Student: The target is an HDOD domain-containing protein from Rhodocyclales.

Target sequence: MRTIDESRLEEALKGVSIPSCPAILTELLAELRKPQANGKRVAQLISQDVGLAAMVVKSANSPLFGSARQIASVADAIKLLGFSTVSNLVCEGLLRSTIGTQDASLERFWDSSVHTASVMAELAGRLGGAPRDTAYTFGLFRDCGIPLLVQRFPGYKKVLGTANEKTDQVFTAIEDEALSTNHAVLGYFLARSWGLTDVVSQGILCHHDYSLLEDPAGLDSASRSLIALNVLAEHIVSHYLRVRQDMEWIKAGERVAAYFGMPLADLEDLAEDLLYQLDERRNQES

Starting binder: MRAEEAARALLSEVRDADPEEAVRLFKEKQDEIGGPSEQKEFALRAWLDVYQIYKGDTEFARRFLRILALFLLFQADQEEEERRRR

In silico complex, binder last:
Amino acid sequence: MRTIDESRLEEALKGVSIPSCPAILTELLAELRKPQANGKRVAQLISQDVGLAAMVVKSANSPLFGSARQIASVADAIKLLGFSTVSNLVCEGLLRSTIGTQDASLERFWDSSVHTASVMAELAGRLGGAPRDTAYTFGLFRDCGIPLLVQRFPGYKKVLGTANEKTDQVFTAIEDEALSTNHAVLGYFLARSWGLTDVVSQGILCHHDYSLLEDPAGLDSASRSLIALNVLAEHIVSHYLRVRQDMEWIKAGERVAAYFGMPLADLEDLAEDLLYQLDERRNQES
Amino acid sequence: MRAEEAARALLSEVRDADPEEAVRLFKEKQDEIGGPSEQKEFALRAWLDVYQIYKGDTEFARRFLRILALFLLFQADQEEEERRRR
């Protein structure tokens, strides 16, 4: 039975800060909830901030989107990529600028988050379980507690390295042992504070608890699907970015296959197909 | 009552409570504890999420409630510190 040392917990949380949601993101989300979002209004909201508009254009021209044509404006980005894609780029940019640090080691974190968000959306389309936009948002936000912990705890990167190497412990339990908190809890607080949906916020809280794939308890089926999709997405992204093997796949790959009612081999074939498509896009862009 | 006093009161009251009792105590105490309505609503929503998901795991729910209470305490301290420097 675990006990909590209240003095240790208080010290661990001292100085952790959840930044406020940027006002322009609040306005953007309000516009996107309308039955028919106005593309001109969305472009106007983004263009009110010169830095954000430039960031959207730069991101829209990245190899990730495979555009053969240079995108010169937010309006062009919306025409070529659509509302959802551009709104997702805005969310990524605002999240990064709001909680990012000048730490160069976090470049790989942001690359992973963007690729995971994109692969999540693709997997949701192929496997179902959640809407594409919900899956994208989940992939983008699920690990956003990591930059917060990096800022607060100079030793966190070592803890993160240990957690990434273990196959016999829950990822967040390793963080809890070292810090009395974890990135899923902080990510949940940020998601709730920023007004993300219940499905996304609850999924973020639970995204390292793979027992919920076998026994739903009180977790909504869409949140359970997001957790399963994310395990597979991170597996694909780890190979695409040529990092070491993803230990979460070793922990949970069989459970993910069972969750979708598929043999593991079929799920791995799907993963290879997506990886091949991602590699094809990158090679064509060169 | 400031959000930090509300968080400390909540932590003290739910220290040994099971999850169902913790929810009941929160609802009974929220008007007496005081603090900003937004922070109380945030805390209640967070607690209800955890309770709904993990109602059979009393120790996890109790741990999460303590983390939430302390987080609200440190948020209130930071807001007061920033105000004094202005």

Tutor: All structures and binding outcomes here are computed predictions, not measurements.

Student: The first design combines D16->T, Y51->L and L70->Y. Only L70 has steady contacts, against target L9, E10 and L13. How does it compare with the start?

Tutor: It is predicted to outperform it and becomes the parent. Y70 covers the same residues, and the other two still make no steady contact, so the source of the gain is unclear.

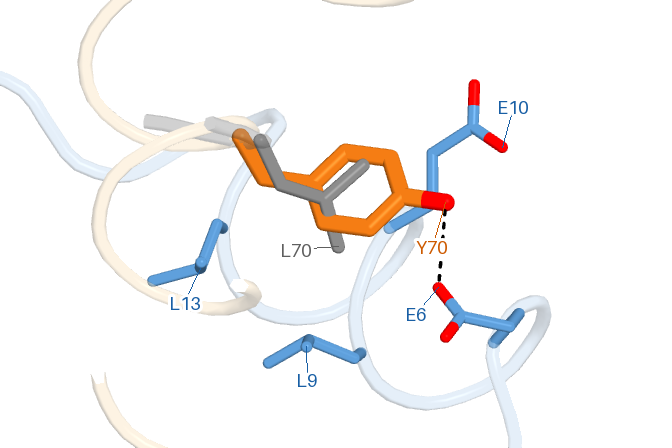
L70->Y near target L9, E10 and L13, with the old side chain gray, the new one orange and target residues blue. Each close-up shows one of several predicted models, with close polar atoms joined by dashes; the text follows the consensus of the predictions, so the two can differ.

Student: Binder F42 rests against target F189, R192 and S193. Would F42->R mature affinity?

Tutor: No, it erodes predicted affinity. The arginine only grazes F189 and S193. It probably loses the ring's packing while bringing positive charge near R192.

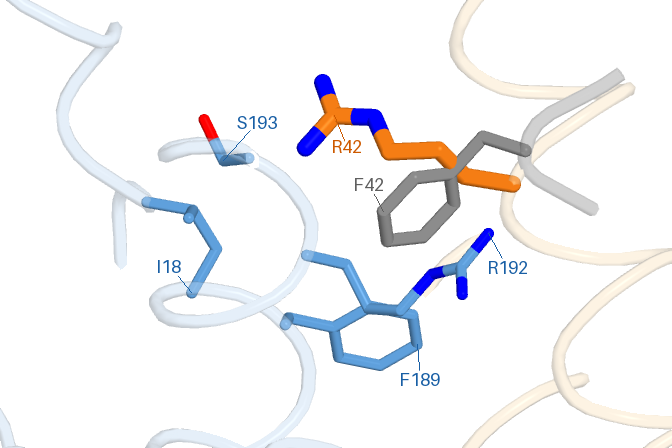
F42->R with target F189, R192 and S193.

Student: Are R15->F, Y54->F and I67->L favourable together? R15 forms a salt bridge with target E6, Y54 lies against target C206 and hydrogen-bonds to D209, and I67 contacts target L9, L13 and F189.

Tutor: No, the prediction is unfavourable. The salt bridge and hydrogen bond disappear, and L67 trades target F189 for T181. Any of these could contribute.

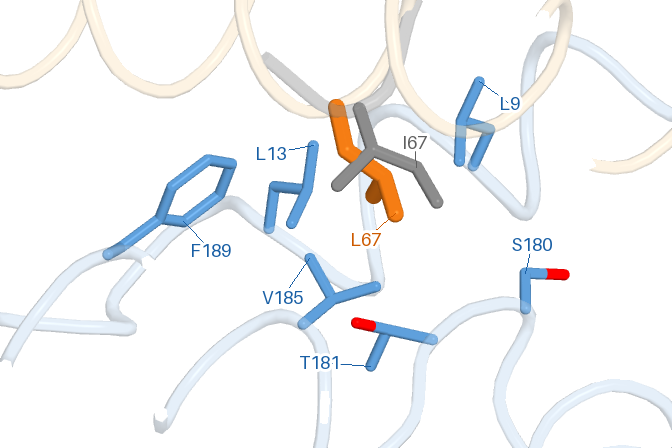
I67->L with target L9, L13, T181 and F189.

Student: How does Q52->E with I67->F and F71->D compare? Q52 hydrogen-bonds to the target's G218 backbone, while I67 and F71 both touch target F189, with F71 also reaching I18.

Tutor: It falls far short in the prediction, with no reliable bound arrangement. Aspartate in a hydrophobic patch is a plausible cause, but the substitutions cannot be separated.

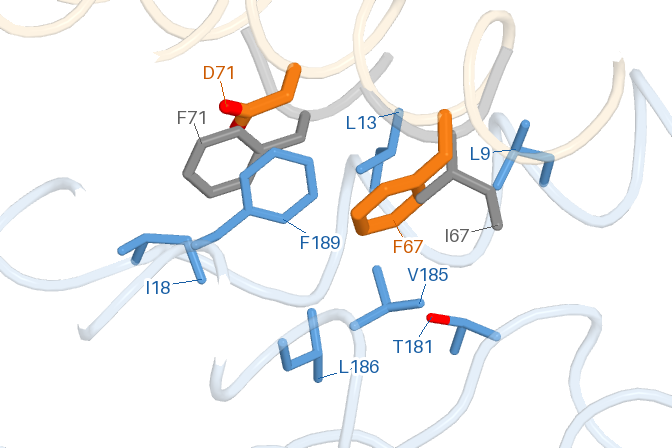
I67->F and F71->D with target L13, I18 and F189.

Student: Would Y54->Q alone mature affinity? It replaces the loop tyrosine that meets target C206 and D209.

Tutor: No, modelled affinity drops. Glutamine can hydrogen-bond, yet holds no steady contact here. Tyrosine's ring probably both packs and positions its hydroxyl for D209.

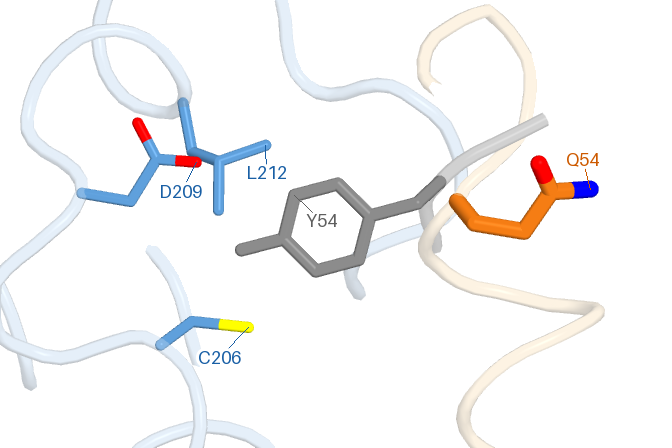
Y54->Q with target C206, D209 and L212.

Student: Is Q30->L with Y70->L and Q78->R favourable? Q30 has no steady contact, Y70 covers target L9, E10 and L13, and Q78 hydrogen-bonds to the target's V16 backbone.

Tutor: It is predicted to be about neutral, so the parent stays. L70 covers the same patch, while R78 keeps the hydrogen bond and adds packing against target S17. Position 70 seems to accept either residue, though opposing effects could cancel.

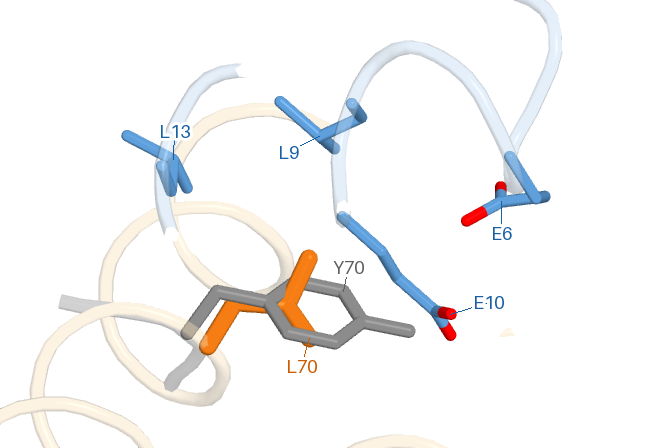
Y70->L with target L9, E10 and L13.

Student: How does Q52->S with Y54->R and F74->K compare? Q52 meets target G218, Y54 meets C206 and D209, and F74 lies across target E10, L13 and K14.

Tutor: Its predicted binding is far weaker. S52 bonds to G218 through its backbone, R54 forms a salt bridge with D209, and K74 bonds to the target's V16 backbone. However, both rings' packing is gone, and binder Y70 leaves L9 and E10. The polar contacts apparently cannot compensate.

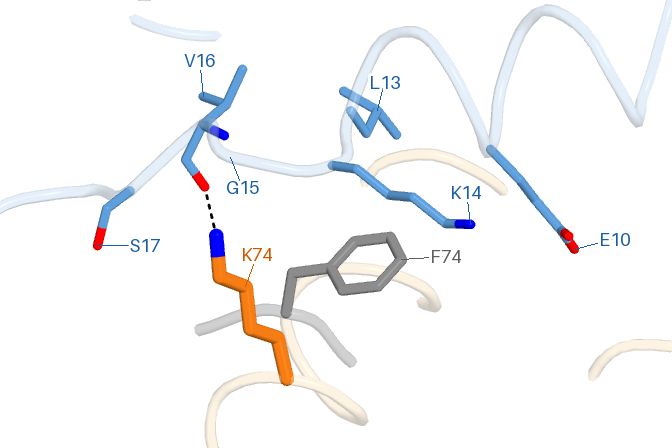
F74->K with target E10, L13, K14 and V16.

Student: Binder F64, in helix 4, nestles among target V185, Y188, F189 and L205. Would F64->Y mature affinity?

Tutor: No, computed affinity declines. Tyrosine keeps V185 and L205 but loses both aromatic partners, and binder I67 loses target L13. The pocket probably accommodates the extra hydroxyl poorly.

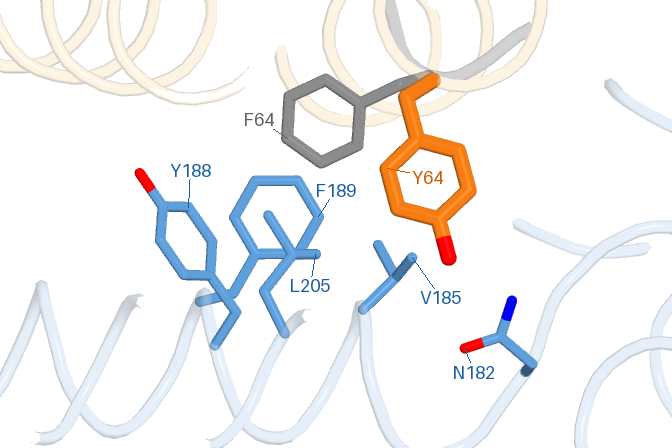
F64->Y with target V185, Y188, F189 and L205.

Student: Are A46->L, I67->F and Y70->Q favourable? A46 touches target Y188, I67 touches L9, L13 and F189, and Y70 touches L9, E10 and L13.

Tutor: No, they are predicted to be strongly unfavourable. L46 gains target F189 and L205, but binder F64 loses Y188 and F189. F67 moves to target T181 and V185, and Q70 retains only L9. Larger residues at 46 and 67 may crowd F64, though neither is tested alone.

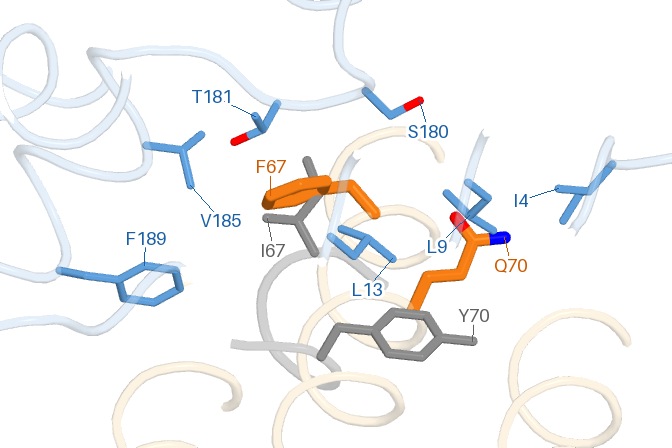
I67->F and Y70->Q with target L9, L13, T181 and V185.

Student: How does A46->E with I53->V and F64->L compare? A46 and F64 both touch target Y188, with F64 filling the neighbouring pocket, and I53 contacts target Q202, C206 and L219.

Tutor: It is predicted to fall far below the parent, and no dependable complex emerges. Adding charge in a snug spot while shrinking two hydrophobic residues may undermine packing, but the blame cannot be apportioned.

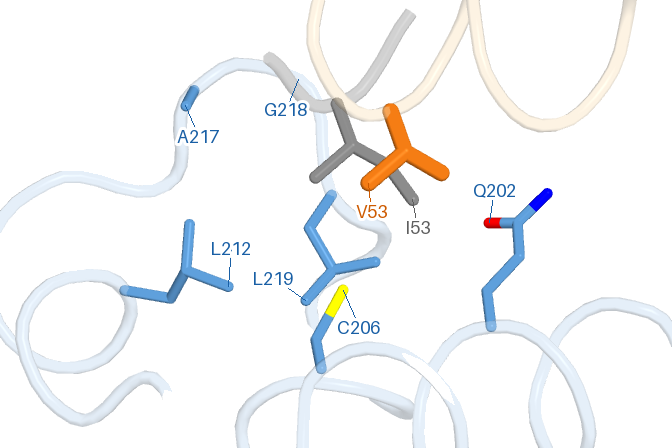
I53->V with target Q202, C206 and L219.

Student: Would F64->A mature affinity? It removes the ring from target V185, Y188, F189 and L205.

Tutor: No, expected affinity falls sharply. Alanine makes no steady contact, the binder shifts, and its Q52 loses target G218. Together with the tyrosine result, this suggests an anchor that needs both bulk and a nonpolar tip.

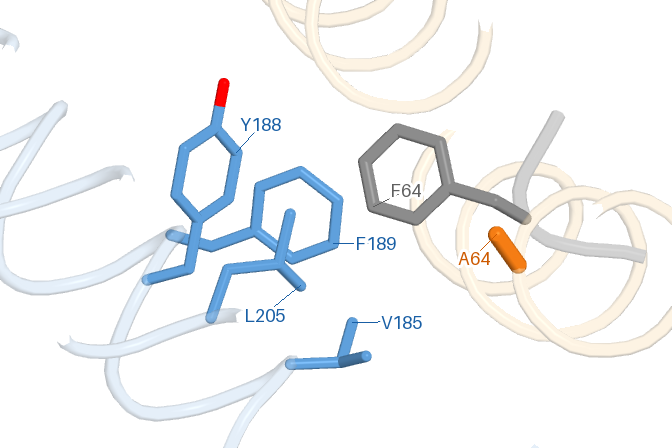
F64->A with target V185, Y188, F189 and L205.

Student: Are D49->T, I67->S and L68->M favourable? D49, in helix 3, hydrogen-bonds to target Y188 and Q202 and forms a salt bridge with R192. I67 and L68 both contact target F189, with I67 also on L9 and L13.

Tutor: No, the predicted loss is large. T49 merely rests against Q202, S67 and M68 only brush the target, and the binder shifts. Losing the polar network and hydrophobic packing together probably explains it.

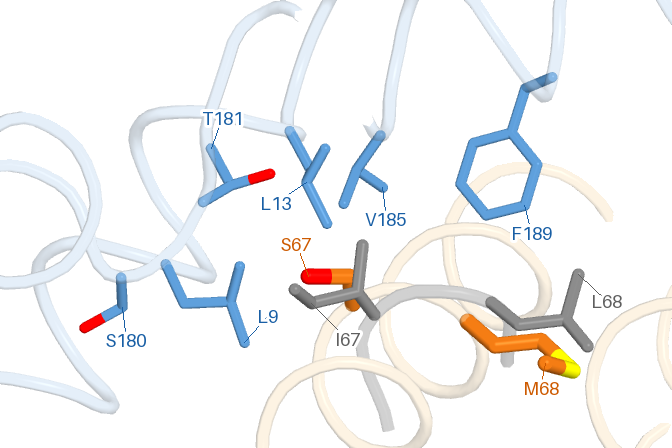
I67->S and L68->M with target L9, L13, V185 and F189.

Student: How does V23->L with K55->R and Q78->R compare? Only Q78 has a steady contact, with the target's V16 backbone.

Tutor: It is predicted to outperform the parent and replaces it. R78 bonds to the backbones of target K14 and V16 and lies against S17, while L23 and R55 make no steady contact. Arginine's reach may help, but it also appears in the neutral design, so it cannot take sole credit.

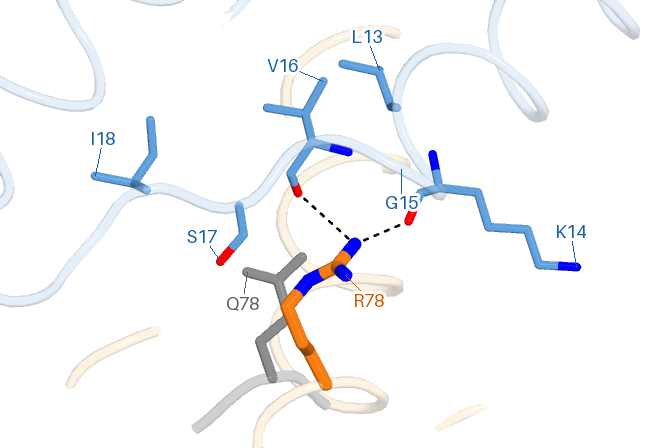
Q78->R with target K14, V16 and S17.

Student: Binder D77, in helix 4, has no steady target contact. Would D77->Q mature affinity?

Tutor: Yes, predicted affinity improves, and the substitution is kept. Q77 makes no steady contact either, so the contacts do not explain the gain.

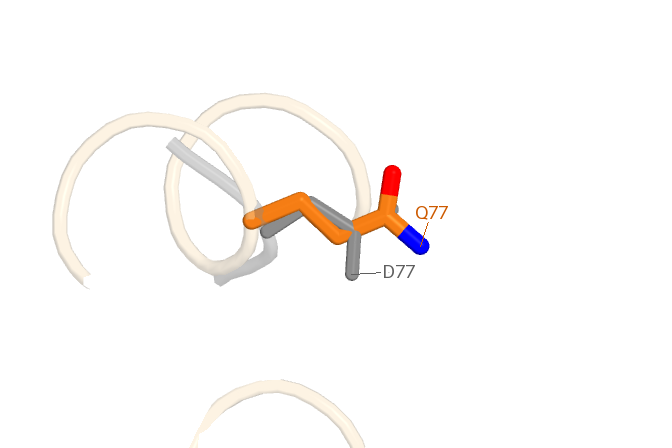
D77->Q, with no target residue close enough to be drawn.

Student: Which design is best overall?

Tutor: This last one, carrying D16->T, V23->L, Y51->L, K55->R, L70->Y, D77->Q and Q78->R. It is predicted to bind far better than the start, with a confidently modelled interface.

Final binder: MRAEEAARALLSEVRTADPEEALRLFKEKQDEIGGPSEQKEFALRAWLDVLQIYRGDTEFARRFLRILAYFLLFQAQREEEERRRR

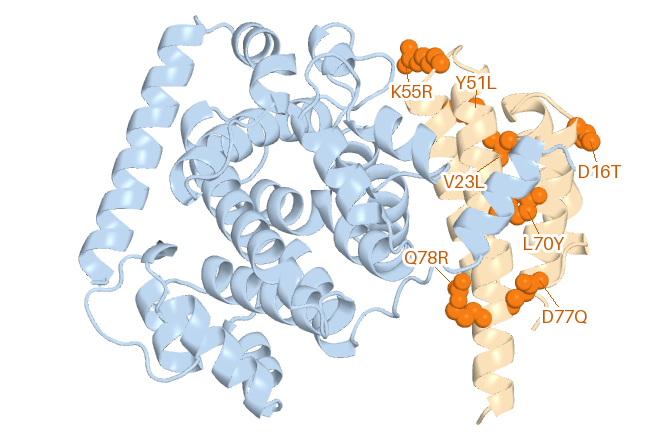
The final complex, with the target pale blue, the binder pale orange and side chains that differ from the start as orange spheres.

Student: What does this target want from a binder?

Tutor: The predictions favour a hydrophobic core around target Y188 and F189. Single substitutions support phenylalanine at binder positions 64 and 42, and tyrosine at 54 for target C206 and D209.

Combined substitutions suggest, less firmly, keeping A46 small and retaining hydrophobic I53, I67, L68, F71 and F74, with tyrosine or leucine at 70. The favoured polar contacts are binder D49 with target Y188, R192 and Q202, binder R15 with target E6, and binder Q52 and R78 with the target's backbone.

The predictions disfavour shrinking F64 or adding a hydroxyl to it, replacing interface rings with charged or flexible polar side chains, and probably crowding positions 46 and 67. The modelled gains come with the core left intact and changes made at its edge or away from the interface.